Client: The target is a bacterial polymerase beta nucleotidyltransferase domain-containing protein.

Target sequence: MDIQTIKQKTTPLFQRYNVRKAALFGSVARGETQTGSDIDILVEMGKGRAFDFFSLQEELAERFGRRVDLVEYVALRPELKDSILADAVTVYESKP

Starting minibinder: MSLKELKEKLKEFLEELRERLRQKVKKGEDPSFYDDLEEIEKFIKRLGNIKNGLQAYQYLKRFKKFLKYVEFDKDVAKEALKVVEFILKRLQ

Consultant: The structures and binding outcomes we discuss are all computed predictions, not measurements.

Client: The first trial is Gln58→Ile, in the binder's third helix. What happens?

Consultant: It is predicted to destabilize the complex severely. Gln58 rests against the target's Phe53 and hydrogen-bonds to the backbone of its Leu70, whereas the variant has no reliably placed complex. Isoleucine's side chain cannot hydrogen-bond, so a polar anchor is probably lost. The starting design remains the incumbent, the best so far, on which each trial builds.

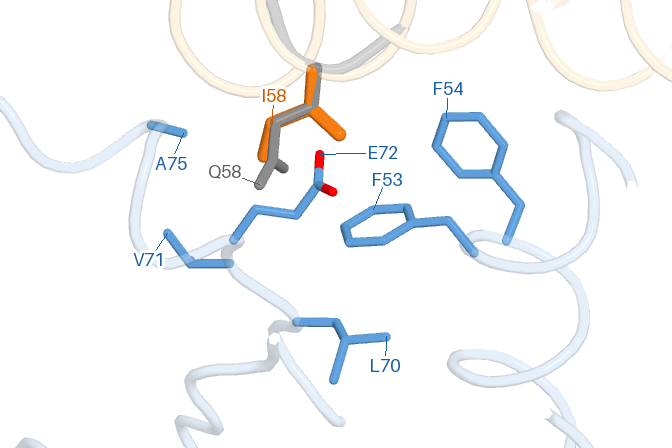
Gln58→Ile, overlaid on the incumbent's pose near target Phe53, Leu70 and Glu72, with the old side chain gray, the new one orange and target residues blue. Dashes in these pictures mark polar contacts in a single prediction; the discussion ignores those that don't recur across predictions.

Client: What about Asp36→Arg, in the second helix?

Consultant: Predicted affinity decreases. Asp36 forms a salt bridge with Arg49 in a target loop, and with arginine the docking becomes uncertain. Replacing an attraction with two facing positive charges is the likely cause.

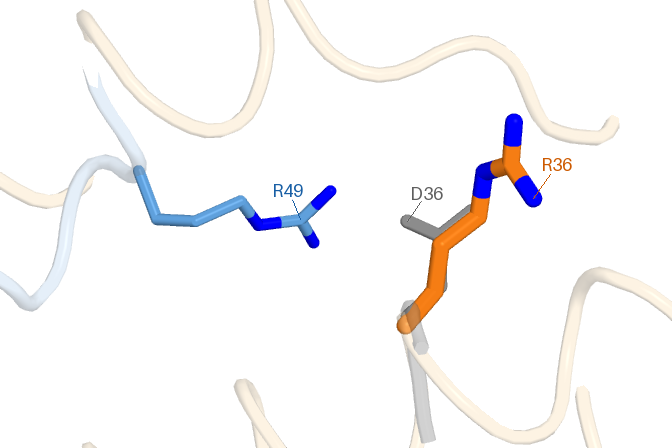
Asp36→Arg, overlaid on the incumbent's pose beside target Arg49.

Client: And Glu39→Gln and Phe43→Ile in the second helix, with Lys61→Met in the third?

Consultant: A large predicted loss, leaving no dependable binding mode. Glu39 pairs with the target's Arg49, lies against Arg49 and Phe51, and hydrogen-bonds to the backbone of Ala50 and Phe51. The binder's Phe43 covers Ala50 and Phe51, while its Lys61 only grazes target Val74. Glutamine removes a charge and isoleucine an aromatic face, but no one mutation can be blamed.

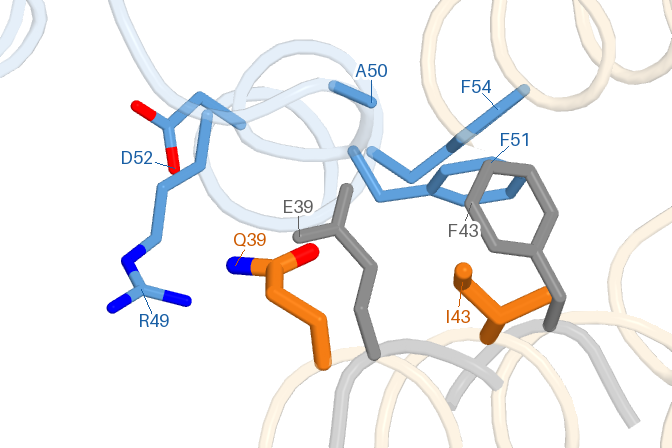
Glu39→Gln and Phe43→Ile near target Arg49, Ala50 and Phe51.

Client: How do Glu19→Asp in the first helix and Arg62→His and Lys65→Met in the third fare?

Consultant: They outperform the incumbent in silico, and all three carry forward. Position 19 has no lasting target contact either way. His62 keeps arginine's packing against target Phe53 and Phe54, but gives up its contacts with Ala50 and its salt bridge to Glu72. Met65 lies on Ala50, as lysine did. Elsewhere, binder Gln58 and Lys61 settle against target Ala75 and Val74, respectively, while binder Tyr59 leaves Phe54. Less charge may suit this largely nonpolar patch, though the credit cannot be divided.

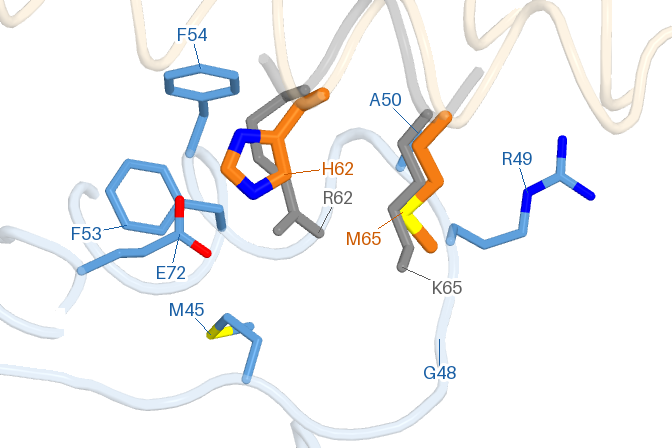
Arg62→His and Lys65→Met near target Ala50, Phe53, Phe54 and Glu72.

Client: What does Phe66→Tyr do, in the third helix?

Consultant: It ranks far lower. Phe66 only brushes the target's Arg49 and Ala50, yet tyrosine leaves the binder's placement unresolved. Such faint contacts do not explain the loss; perhaps the added hydroxyl is poorly accommodated in nonpolar surroundings.

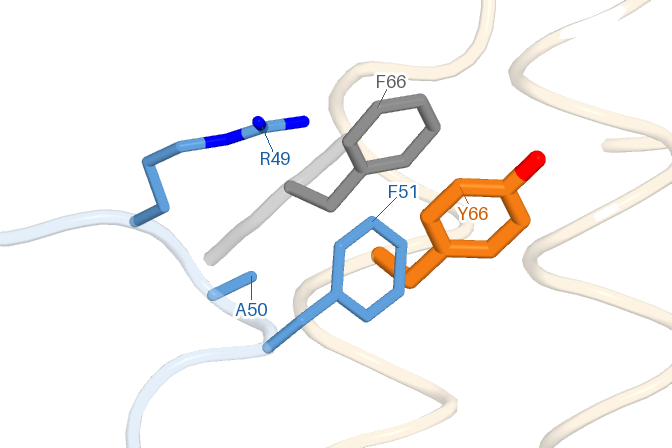
Phe66→Tyr beside target Arg49, Ala50 and Phe51.

Client: And Tyr57→Phe, in the same helix?

Consultant: That is a predicted gain, and Phe57 is kept. Either ring sits against Ala75 in a target helix, and alanine's methyl group has no use for a hydroxyl. Farther along, binder Tyr69 now leans on target Arg49 and Ala50 and hydrogen-bonds to the Ala50 backbone. The benefit may therefore come partly from how the whole helix settles.

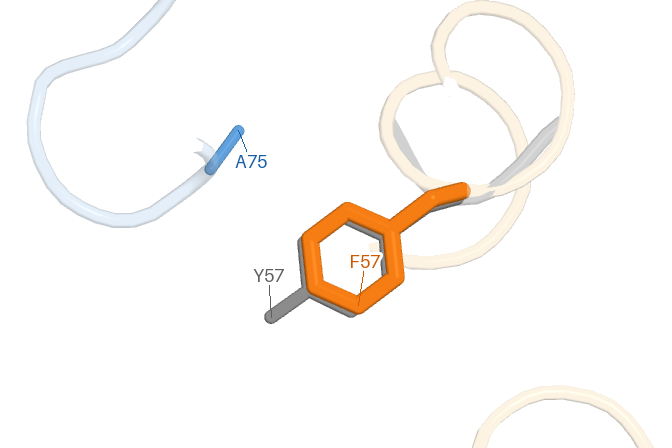
Tyr57→Phe beside target Ala75.

Client: Next come Glu39→Trp and Arg46→Ile in the second helix, together with Phe57→Leu.

Consultant: Predicted affinity decreases sharply, and no credible arrangement emerges. Tryptophan cannot reproduce Glu39's charged grip on the target's Arg49 loop. Arg46 lies across target Phe51 and Phe54 and forms a salt bridge with Glu58, which isoleucine cannot do. Leucine also removes the ring facing Ala75. Any of these could contribute.

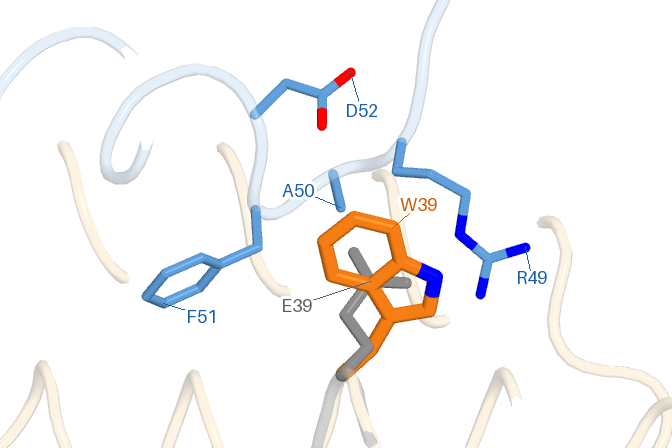
Glu39→Trp, overlaid on the incumbent's pose near target Arg49, Ala50 and Phe51.

Client: What about Lys61→Arg, with Glu79→Lys in the fourth helix?

Consultant: The pair is predicted to stabilize the complex and joins the incumbent. By now Lys61 forms a salt bridge with Glu72 on a target strand and rests on Val74. Arginine keeps both contacts, and binder His62 gains packing against Glu72. Arginine's broad charged tip may engage the carboxylate better. Neither residue at position 79 holds a target contact, but an indirect contribution remains possible.

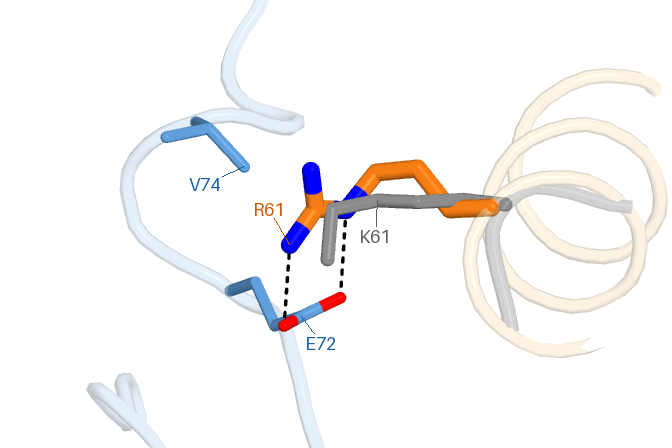
Lys61→Arg beside target Glu72 and Val74.

Client: How does Phe66→Leu compare?

Consultant: It ranks higher, so Leu66 carries forward. Both side chains merely skim the target's Ala50, so direct contacts offer no explanation. Taken with the tyrosine result, it suggests that a smaller, fully nonpolar residue fits this spot better.

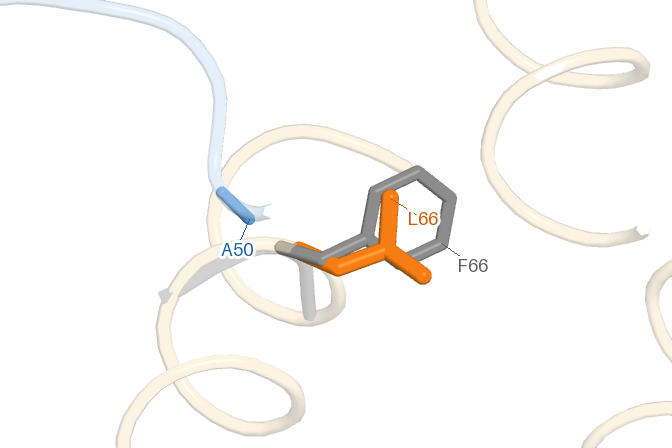
Phe66→Leu beside target Ala50.

Client: And Phe43→Tyr, Arg61→Met and Leu66→Val together?

Consultant: They underperform badly in silico, without a trustworthy pose. Tyrosine adds a hydroxyl where Phe43 meets the target's Ala50 and Phe51. Methionine cannot maintain Arg61's salt bridge to target Glu72, and valine is shorter than leucine and less comfortable in a helix. These possible costs cannot be separated.

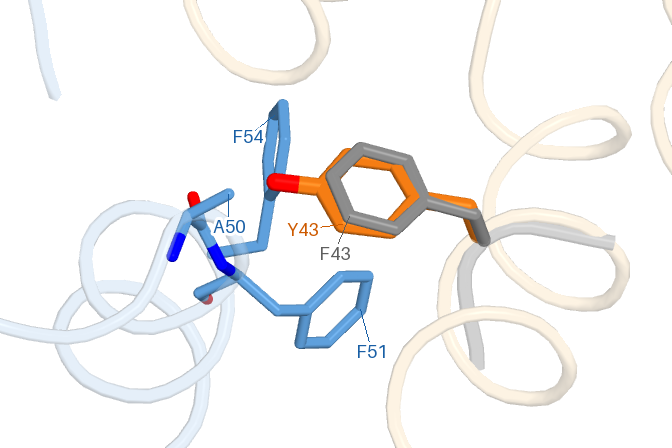
Phe43→Tyr, overlaid on the incumbent's pose near target Ala50, Phe51 and Phe54.

Client: What does Phe43→Trp do by itself?

Consultant: It brings a large predicted loss. Phenylalanine fits against target Ala50 and Phe51, while the tryptophan variant cannot be docked with confidence. The larger double ring probably crowds that spot. Isoleucine and tyrosine here also appeared in losing variants, though alongside other mutations.

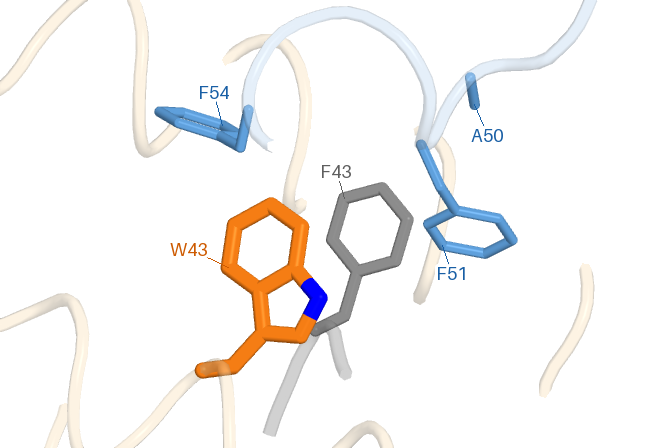
Phe43→Trp near target Ala50, Phe51 and Phe54.

Client: What about Tyr69→Gln, in the third helix?

Consultant: Predicted affinity is essentially unchanged, and the incumbent keeps Tyr69. Glutamine gives up the packing on target Arg49 and Ala50 and the backbone hydrogen bond, only grazing Gly48 and Ala50. Tyrosine's contacts look substantial, yet they appear dispensable.

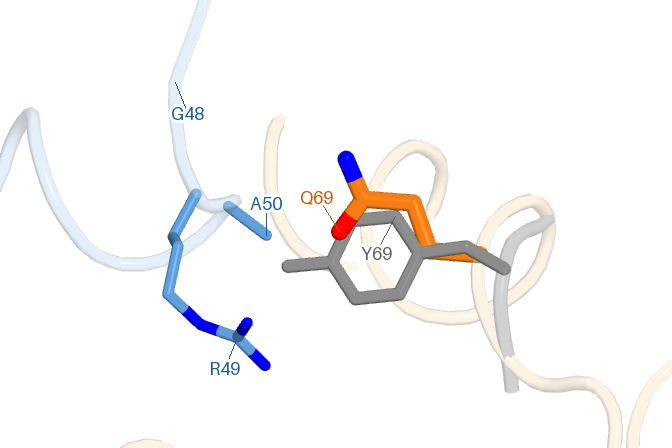
Tyr69→Gln near target Gly48, Arg49 and Ala50.

Client: And Tyr59→Phe with Arg61→Ala, both in that helix?

Consultant: The combination is predicted to destabilize the complex greatly, and its geometry becomes uncertain. In the incumbent, Tyr59 is back against target Phe54; phenylalanine retains the ring but drops the hydroxyl. Alanine is too short to replace Arg61 against target Glu72 and Val74, and has no charge. Losing that salt bridge is a plausible cause, but Phe59 may share the blame.

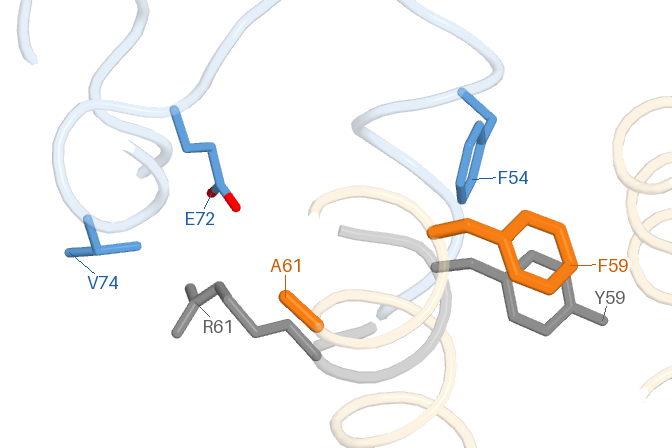
Tyr59→Phe and Arg61→Ala near target Phe54, Glu72 and Val74.

Client: How does Phe57→Ile fare?

Consultant: It ranks lower. Isoleucine loses the ring's steady contact with target Ala75. Other packing goes too: binder Leu54 leaves target Val71, Gln58 leaves Ala75, and His62 leaves Glu72. Being nonpolar seems insufficient here, and a ring's reach may help seat the third helix.

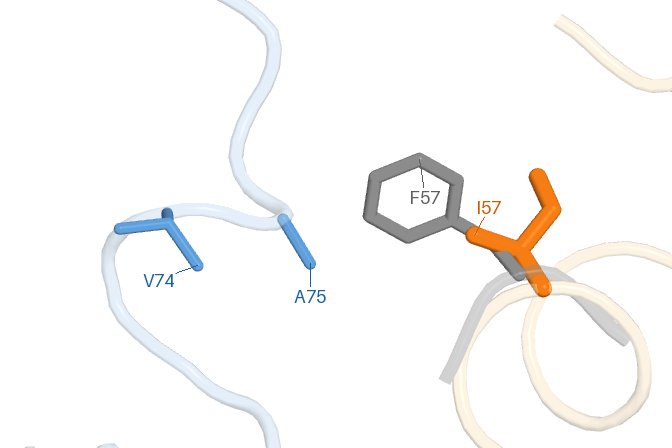
Phe57→Ile near target Val74 and Ala75.

Client: What about Met65→Trp with Tyr69→Phe?

Consultant: Predicted affinity decreases steeply. Trp65 still lies on the target's Ala50, but Phe69 keeps none of tyrosine's contacts with Arg49 and Ala50. Since glutamine shed most of those at no evident cost, their loss is an unconvincing explanation alone. Tryptophan's bulk is a suspect, although neither mutation is tested separately.

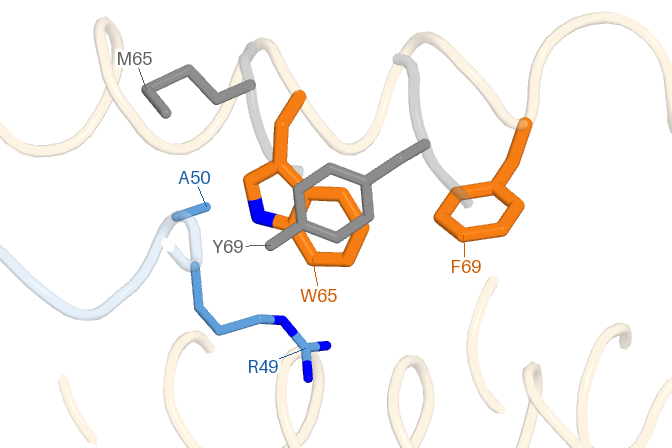
Met65→Trp and Tyr69→Phe near target Arg49 and Ala50.

Client: And Lys42→Arg in the second helix, with Leu66→Lys?

Consultant: That variant underperforms by a wide margin in silico, with no well-defined complex. Lys42 lies along target Phe51, and arginine keeps its charge but changes its shape. Lysine at 66 puts a charge near target Ala50, where nonpolar leucine is favored. That looks like the harsher change, but this remains an inference.

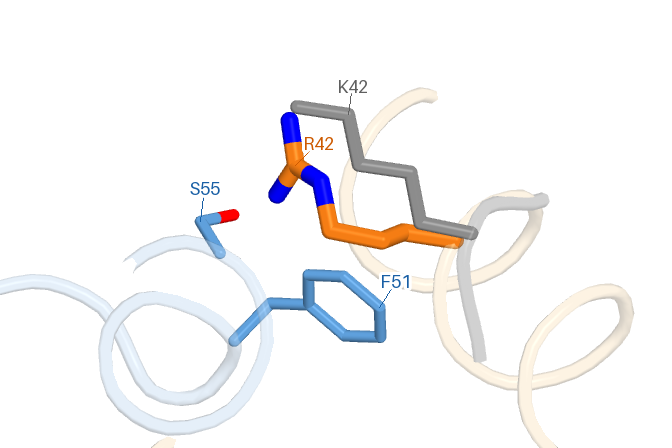
Lys42→Arg, overlaid on the incumbent's pose near target Phe51 and Ser55.

Client: Which design comes out best overall?

Consultant: The incumbent established by Phe66→Leu, which also carries Glu19→Asp, Tyr57→Phe, Lys61→Arg, Arg62→His, Lys65→Met and Glu79→Lys. It ranks far higher than the start, with a confidently predicted interface.

Its sequence is: MSLKELKEKLKEFLEELRDRLRQKVKKGEDPSFYDDLEEIEKFIKRLGNIKNGLQAFQYLRHFKMLLKYVEFDKDVAKKALKVVEFILKRLQ

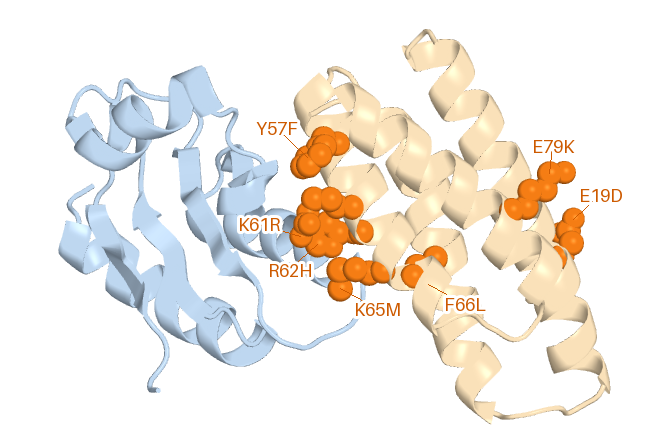
The whole final complex, with the target pale blue, the binder pale orange and side chains that differ from the start as orange spheres.

Client: So what does this target want from a binder?

Consultant: The predictions favor two helices that cover its nonpolar patch around Ala50, Phe51, Phe53 and Phe54 while pairing with the nearby charges.

On the binder's second helix, they favor acidic residues at 36 and 39 facing target Arg49, and phenylalanine at 43 against Ala50 and Phe51. Lys42 and Arg46 lay their long chains on Phe51, with Arg46 also pairing with target Glu58. Positions 39, 42 and 46 change only in combinations, so their individual importance is less certain.

On the third helix, they favor phenylalanine at 57 against target Ala75, and glutamine at 58, which in the final design hydrogen-bonds to the backbone of target Leu70 and Glu72. Arg61 pairs with Glu72, His62 covers Phe53 and Phe54 and hydrogen-bonds to Glu72 and the Ala50 backbone, and Met65 rests on Ala50; these three are supported only as parts of combinations. Binder Leu54 and Tyr59 add packing on target Val71 and Phe54, respectively. Leucine is preferred at 66 despite little target contact, and position 69 accepts tyrosine or glutamine.

The predictions most clearly disfavor arginine at 36, tryptophan at 43, isoleucine at 57 or 58, and tyrosine at 66. Removing the positive charge at 61 also looks risky, since every variant that does so ranks far lower, though always with other mutations present.